# A minibinder on the surface of a Bacteroides clarus fucosidase

On alpha-L-fucosidase from Bacteroides clarus, the binder covers a largely nonpolar surface: a stretch running from F68 through I70 and A72 to V74, the tyrosines Y79, Y82 and Y84, and a neighboring helix bearing N9 and K16. Every structure and outcome here comes from computation, not from measurement.

Target sequence: MTAGQIVDNLIDIVSKNGNMMLNVGLRADGSLPETFRDELIKIGNWLKLNGEAIYDTRPFKVYGEGTFSINALVGKKKYADYMYTFTAKDIRFITKENTIYIFILDWPGNGKNIKIQNLNSKEIKNIKSVSFLASREKVRWKQDEDGLYITTPASLIGKYAYAFKVIMK

Starting binder sequence: GLEPDEVLVRIPAYIAESHMRERPEIFSVDFELRLGDKLYRARILSIRRDPEDPNYYIFLIKRLEELPN

Predicted complex (target, then binder):
Amino acid sequence: MTAGQIVDNLIDIVSKNGNMMLNVGLRADGSLPETFRDELIKIGNWLKLNGEAIYDTRPFKVYGEGTFSINALVGKKKYADYMYTFTAKDIRFITKENTIYIFILDWPGNGKNIKIQNLNSKEIKNIKSVSFLASREKVRWKQDEDGLYITTPASLIGKYAYAFKVIMK
Amino acid sequence: GLEPDEVLVRIPAYIAESHMRERPEIFSVDFELRLGDKLYRARILSIRRDPEDPNYYIFLIKRLEELPN
Repeated sequence: MTAGQIVDNLIDIVSKNGNMMLNVGLRADGSLPETFRDELIKIGNWLKLNGEAIYDTRPFKVYGEGTFSINALVGKKKYADYMYTFTAKDIRFITKENTIYIFILDWPGNGKNIKIQNLNSKEIKNIKSVSFLASREKVRWKQDEDGLYITTPASLIGKYAYAFKVIMK
Repeated sequence: GLEPDEVLVRIPAYIAESHMRERPEIFSVDFELRLGDKLYRARILSIRRDPEDPNYYIFLIKRLEELPN
């Protein structure tokens, strides 16, 4: 698995209150392969920007948004193999205290208006602020009975998955 | 024996268990299956643990209709 695939799976598992086990290959001397060590460094860098939304958090009442889908790789063997594939339509919710983190599992584009159906004004009251977690910039937002609408930042910061921080009260 | 419109998909246990937990009626709902470069409306017929590796499940999936890609 690549660092981006691991990050997306981590977010998916945490939003669903699951456990994740990384299968790491060790050499005979107990050392990690060089290529997997590089992937762990990339994940660590992503966590420096986004770890607030992972550590000591809880699932939201719904795990996310997106369609029920399974992607698989066709082969000549007995089984098709599952493919780890997420898009900008795959949204996950994670909470801590008075904060909801919205993860988008691929970048939807700069300056794009995105709609979060489950954070509509009937379900969520008293939003104080919305910010892009990686940069801590406040973003333009509005809310109605159909959803919370967020305008993405003018420039992309980070990789793999992207968090918006919603503070209530 | 598989029927011509059936496929076996091998899925990591934590992903399979997440789907089963989220969708108690998983056998009664249609879903999108991407199988290589083709997209299908599909239905899960059965789920069982991989007898050779308990970290995986085997989904028997019926392709109901090919969808525009």

The binder's first strand pairs with the target backbone at A80 and Y82, its second strand pairs along the target's F68 to A72, and its helix lies against the target's helix and aromatic rings. Each candidate is compared with the template, the best design so far. All mutations are in the binder.

## The F68 patch and the strand edge

What happens with R21Y/I26Y/F31L, which touches the helix, the following loop and the second strand? The combination is computed to be unfavorable, so the template stays. Position 21 has no stable contact as either residue. Y26 still rests on the target's F68, and L31 on its F68 and I70. Elsewhere, binder E32 picks up target T67, but binder V29 leaves F68 and binder Y14 loses the target's N9 and I13. Those losses may matter, though no single mutation can be blamed.

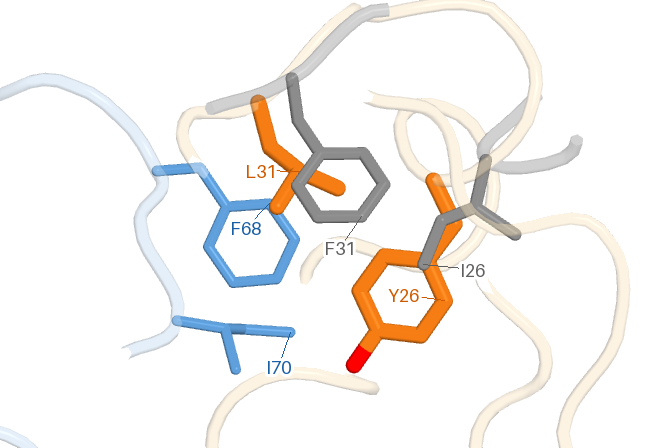
F31L and I26Y beside target F68 and I70, with old side chains in gray, new ones in orange and target residues in blue. Only one of the repeated predictions is pictured each time, with dashes for its possible hydrogen bonds; the text counts only contacts that most of the models share.

How does V9A/R34L, one mutation in each paired strand, fare? It is computed to be strongly unfavorable and is dropped. In the template, V9 sits against the target's A72, while R34 lies on the target's N71 and forms backbone hydrogen bonds with I70 and A72. The candidate has no reliable predicted placement, so there are no new contacts to compare. Alanine would fill less space than valine, but either mutation could be responsible.

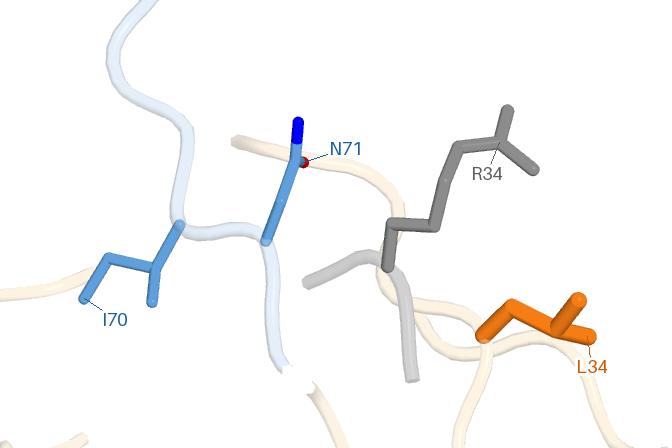
R34L near target I70 and N71, with the candidate overlaid on the template's pose.

## The helix and its surroundings

What about Y14F/I15R/R23L, in the helix and the loop after it? This set is computed to be favorable and becomes the template. Y14 hydrogen-bonded to the target's N9 and touched I13; F14, lacking the hydroxyl, nestles against the target's M1, N9 and Y84. R15 keeps isoleucine's contacts with target Y82 and Y84, reaches F86, hydrogen-bonds to N9 and Y82, and forms a salt bridge with D12. L23 takes over arginine's contact with target F68.

Binder S18 and H19 also gain hydrogen bonds, while binder R10 loses its backbone bond to target Y82. Arginine seems well suited to position 15, since its long stem can lie along rings while its charged tip meets an acid, but the three mutations share the credit.

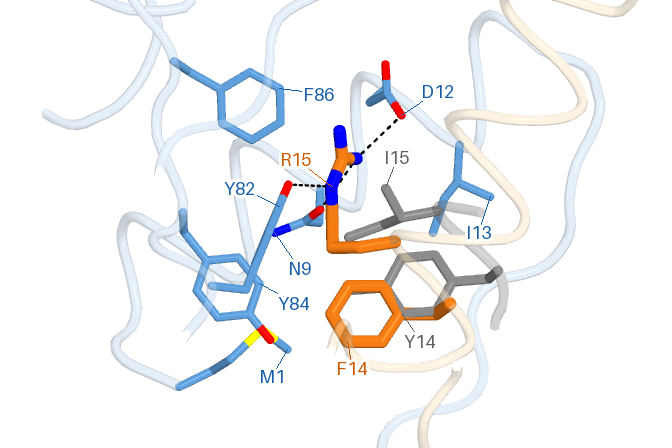
I15R and Y14F among target M1, N9, D12, I13, Y82, Y84 and F86.

Where does R21I/F31M lead? The pair is computed to be favorable, and both mutations are carried forward. R21 had no lasting contact, whereas I21 leans on the target's K16, plausibly trading a positive charge near that lysine for nonpolar contact. M31 covers the target's F68 and I70 as phenylalanine did. Its flexibility may let neighbors settle, since binder I11 and H19 now reach I70 too, although binder I26 leaves F68 and binder R10 and E22 each lose a hydrogen bond.

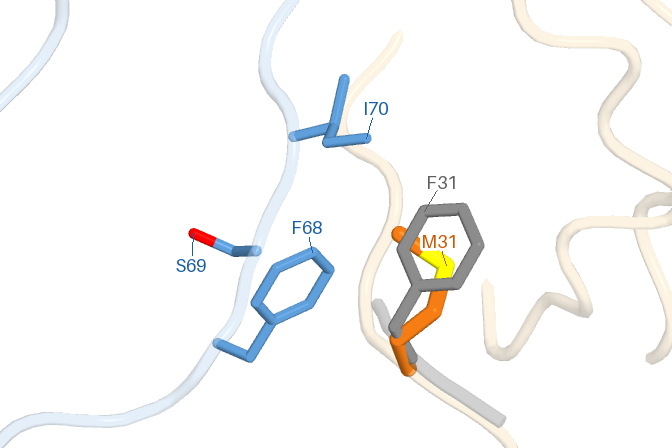
F31M next to target F68, S69 and I70.

What is the effect of V7W/V9I/E22Y? Computed to be strongly unfavorable, it leaves the template in place. On the first strand, V7 only grazes the target's A80, and V9 fits against its A72 and Y82. In the helix, E22 touches target Y63 and F68 and, although close to the like-charged D12, forms salt bridges with K16 and R92. Tyrosine cannot supply that charge, and the larger strand residues might crowd the interface. The candidate cannot be placed dependably, so both ideas remain inferences.

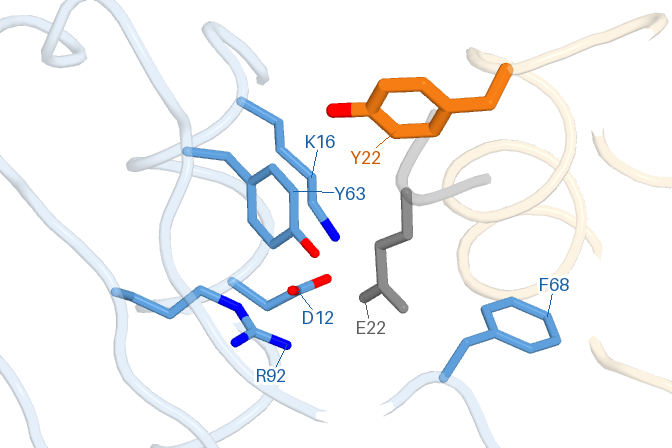
E22Y overlaid on the template's pose, with target D12, K16, Y63, F68 and R92.

And a single mutation in the helix, H19W? It is computed to be unfavorable by a wide margin and is set aside. Tryptophan touches the same target residues as histidine, F68, I70 and Y82, but loses the hydrogen bond to Y82. Although binder R10 regains its backbone bonds, three helix contacts disappear: R15 with target Y84, I21 with target K16, and E22 with target F68. The larger ring probably disturbs how the helix sits.

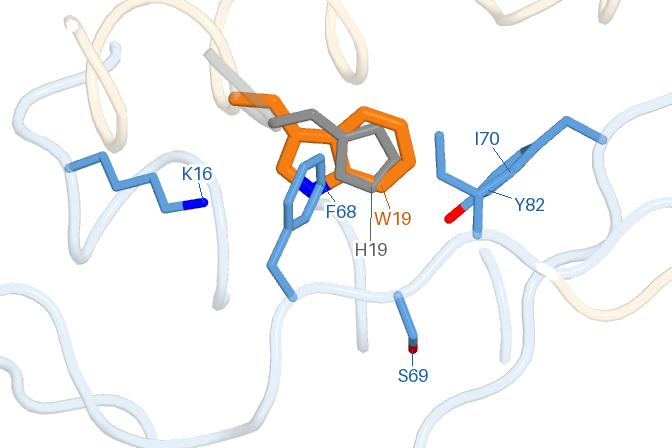
H19W amid target K16, F68, S69, I70 and Y82.

What does L23H do in the loop? This mutation is computed to be favorable and joins the template. Both side chains lie against the target's F68, but with histidine, binder I26 and V29 return to that ring, and binder R10 recovers its backbone bond to target A80. The gain comes despite binder V9 leaving target Y82 and binder R15 and H19 each losing a hydrogen bond. A small, polar ring may suit the rim of this patch and let the loop close around F68.

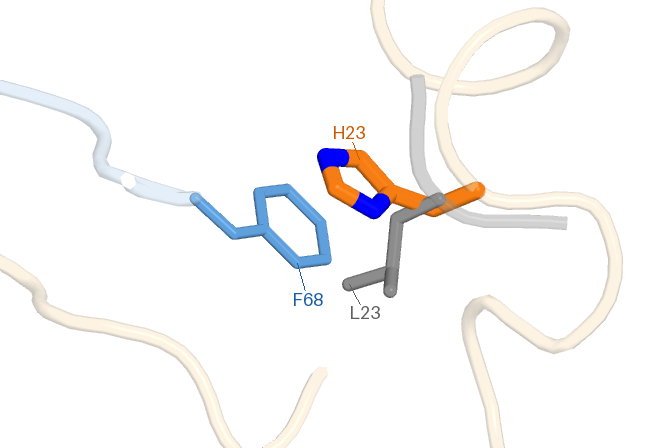
L23H beside target F68.

## The second strand and the loops

How is E25D/G36M, a pair of loop mutations, received? The result is computed to be strongly unfavorable, and neither is kept. Position 25 stays clear of the target with either acid. G36 extends the second strand's pairing through a backbone hydrogen bond to the target's A72; here M36 touches target V74 and that bond is absent. The shortened pairing is a possible cause, though the two mutations are not separated.

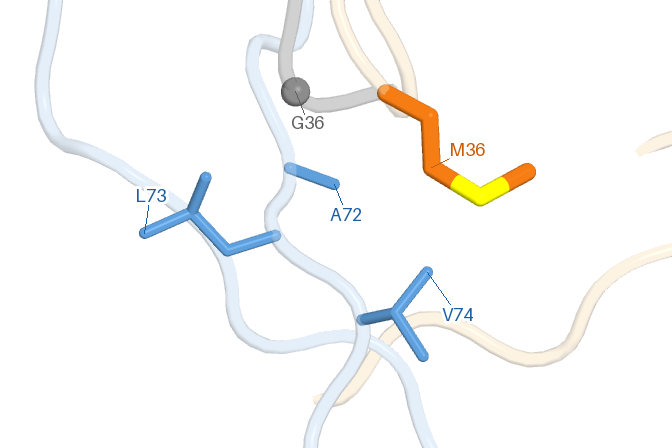
G36M near target A72, L73 and V74.

What follows from V9P/E32R? It too is computed to be strongly unfavorable, and the template stands. V9 normally contacts the target's A72, while E32 rests on the target's S69 and bonds through its backbone to F68 and I70. No trustworthy arrangement emerges for the candidate. Proline lacks a backbone NH and fits poorly within strands, which makes it a suspect, but the charge reversal at position 32 could also contribute.

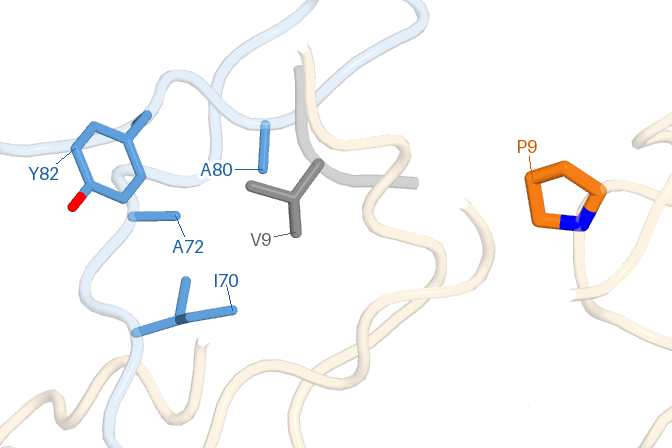
V9P overlaid on the template's pose, near target I70, A72, A80 and Y82.

What if G36M comes with another loop mutation, as F27L/G36M? The pair is computed to be about neutral and is not adopted. Neither residue at position 27 holds on to the target. This time M36 keeps the backbone bond to target A72 while touching L73 and V74, and binder H19 regains its hydrogen bond to target Y82. Methionine can thus be accommodated, perhaps provided the backbone pairing survives, but its extra contacts bring no clear benefit.

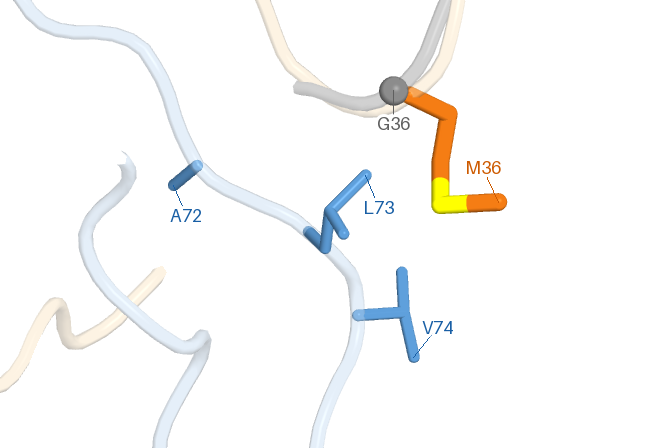
G36M alongside target A72, L73 and V74.

And E25D with a different loop partner, E25D/P54S? This is computed to make little difference, so the template is unchanged. Neither position contacts the target consistently, before or after. Since E25D and G36M are each tolerated in other company, the large penalty for E25D/G36M cannot simply be assigned to either one.

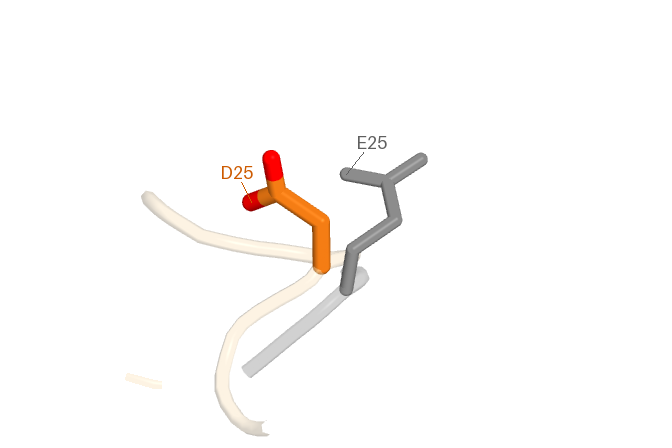
E25D, with no target residue close enough to be drawn.

## The helix face and the strands

What does R15H do on its own? The substitution is computed to be strongly unfavorable, and arginine stays. Histidine keeps contact with the target's Y82 and Y84 but gives up the salt bridge to D12, the hydrogen bond to Y82 and the contact with F86. Next door, binder F14 loses the target's M1 and Y84. Because only one residue changes, this supports the inference that position 15 benefits from arginine's reach and charge, which neither histidine nor the original isoleucine offers.

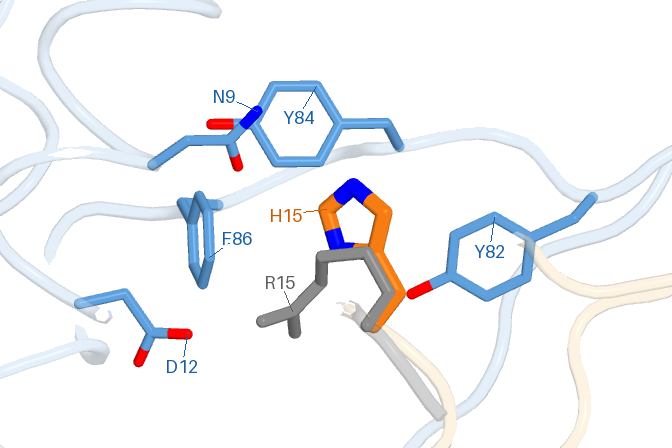
R15H with target N9, D12, Y82, Y84 and F86.

How do the charged side chains of V7E/I21K behave? Together they are computed to be markedly unfavorable and are discarded. E7 loses valine's faint contact with the target's A80. K21 hydrogen-bonds to the target's N17 instead of leaning on K16, and binder R15 gains a bond to target N9 but leaves F86. A positive residue near the target's lysine may be unwelcome, consistent with R21I/F31M, though position 21 is never changed alone.

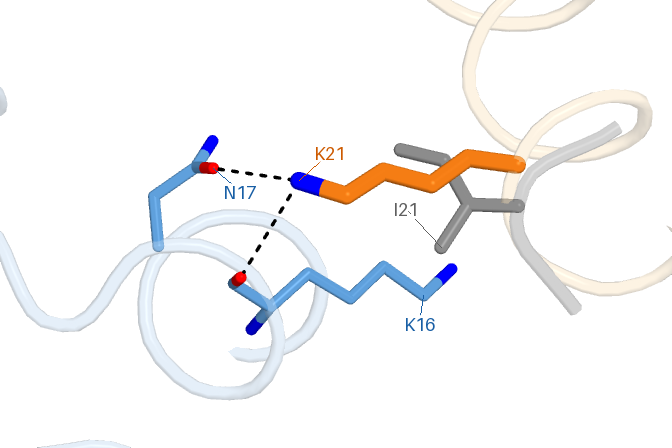
I21K near target K16 and N17.

What comes of adding a third-strand mutation to an earlier pair, giving F27L/G36M/A42G? The computed effect is essentially neutral, and the template is retained. Positions 27 and 42 make no regular contact in either form. M36 touches the target's L73 and again preserves the backbone bond to A72, in keeping with the idea that this bond matters more than the side chain's contacts.

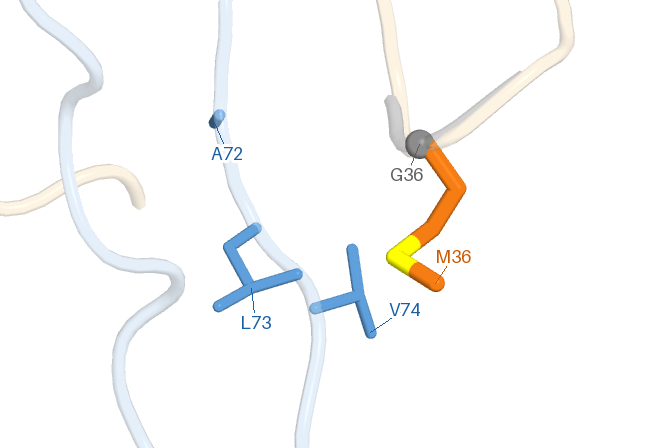
G36M with target A72, L73 and V74.

What about I11F/H19I/E32I, spanning both paired strands and the helix? This trio is computed to be unfavorable and is not kept. F11 retains the target's I70 and Y82, and I32 reproduces glutamate's backbone bonds and its contact with target S69. I19, however, only brushes target F68, where histidine covered both F68 and I70. Binder F59 also loses target I70, and binder F14 loses target Y84. Thinner packing around I70 may explain the decline, with no one mutation isolated.

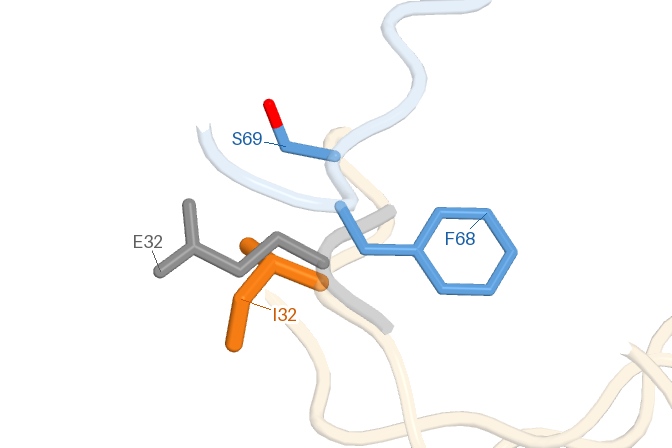
E32I beside target F68 and S69.

How does V9P/I44D, in the first and third strands, turn out? It is computed to be strongly unfavorable, leaving the template as it is. V9 contacts the target's A72 and I44 its F68, but the candidate has no credible modelled position on the target. Proline could distort the strand, and aspartate would put a charge beside a nonpolar ring; either might be enough.

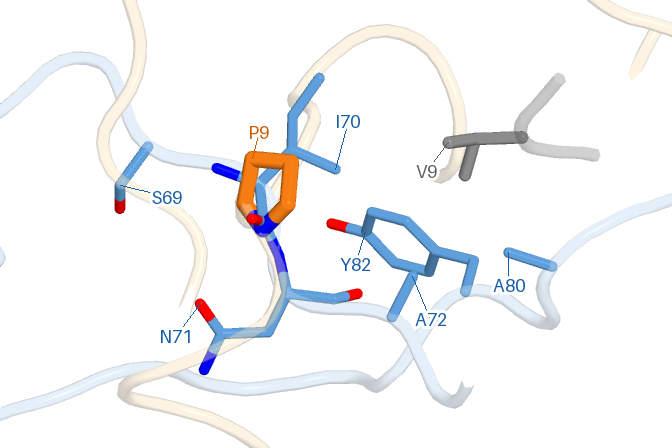
V9P overlaid on the template's pose, with target S69, I70, N71, A72, A80 and Y82.

## What this surface asks of a binder

The best design overall is the template established by L23H. It differs from the start by Y14F/I15R/R21I/R23H/F31M, is computed to be far more favorable, and has a confidently predicted interface.

Final binder sequence: GLEPDEVLVRIPAFRAESHMIEHPEIFSVDMELRLGDKLYRARILSIRRDPEDPNYYIFLIKRLEELPN

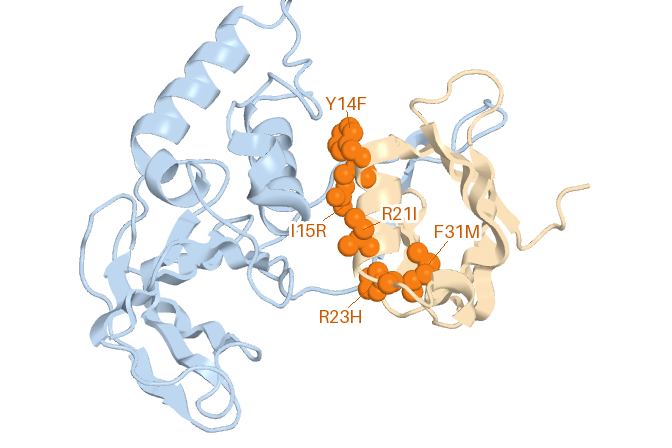
The whole final complex, with the target in pale blue, the binder in pale orange and side chains that differ from the start as orange spheres.

The predictions favor intact backbone pairing, from binder L8 and R10 to target A80, and from binder E32, R34 and G36 along the target's F68 to A72. Around it they favor close packing: binder I11, M31, L33 and F59 on target I70, and binder H23, I26, V29 and I44 around target F68. Valine is the safest choice at binder position 9. Every candidate that replaces it loses a reliable placement, although each carries other mutations.

On the binder's helix, the predictions favor arginine at 15 to span the target's tyrosines and D12, and a compact histidine at 19. With less direct evidence, they favor phenylalanine at 14, a nonpolar residue at 21 and an acid at 22 facing the target's K16 and R92. They argue against a bulky ring at 19, a shorter residue at 15 and, more tentatively, proline in the first strand or new charges at 7, 21 and 44. The mutations tried away from the interface, at binder positions 25, 27, 42 and 54, offer no predicted gain.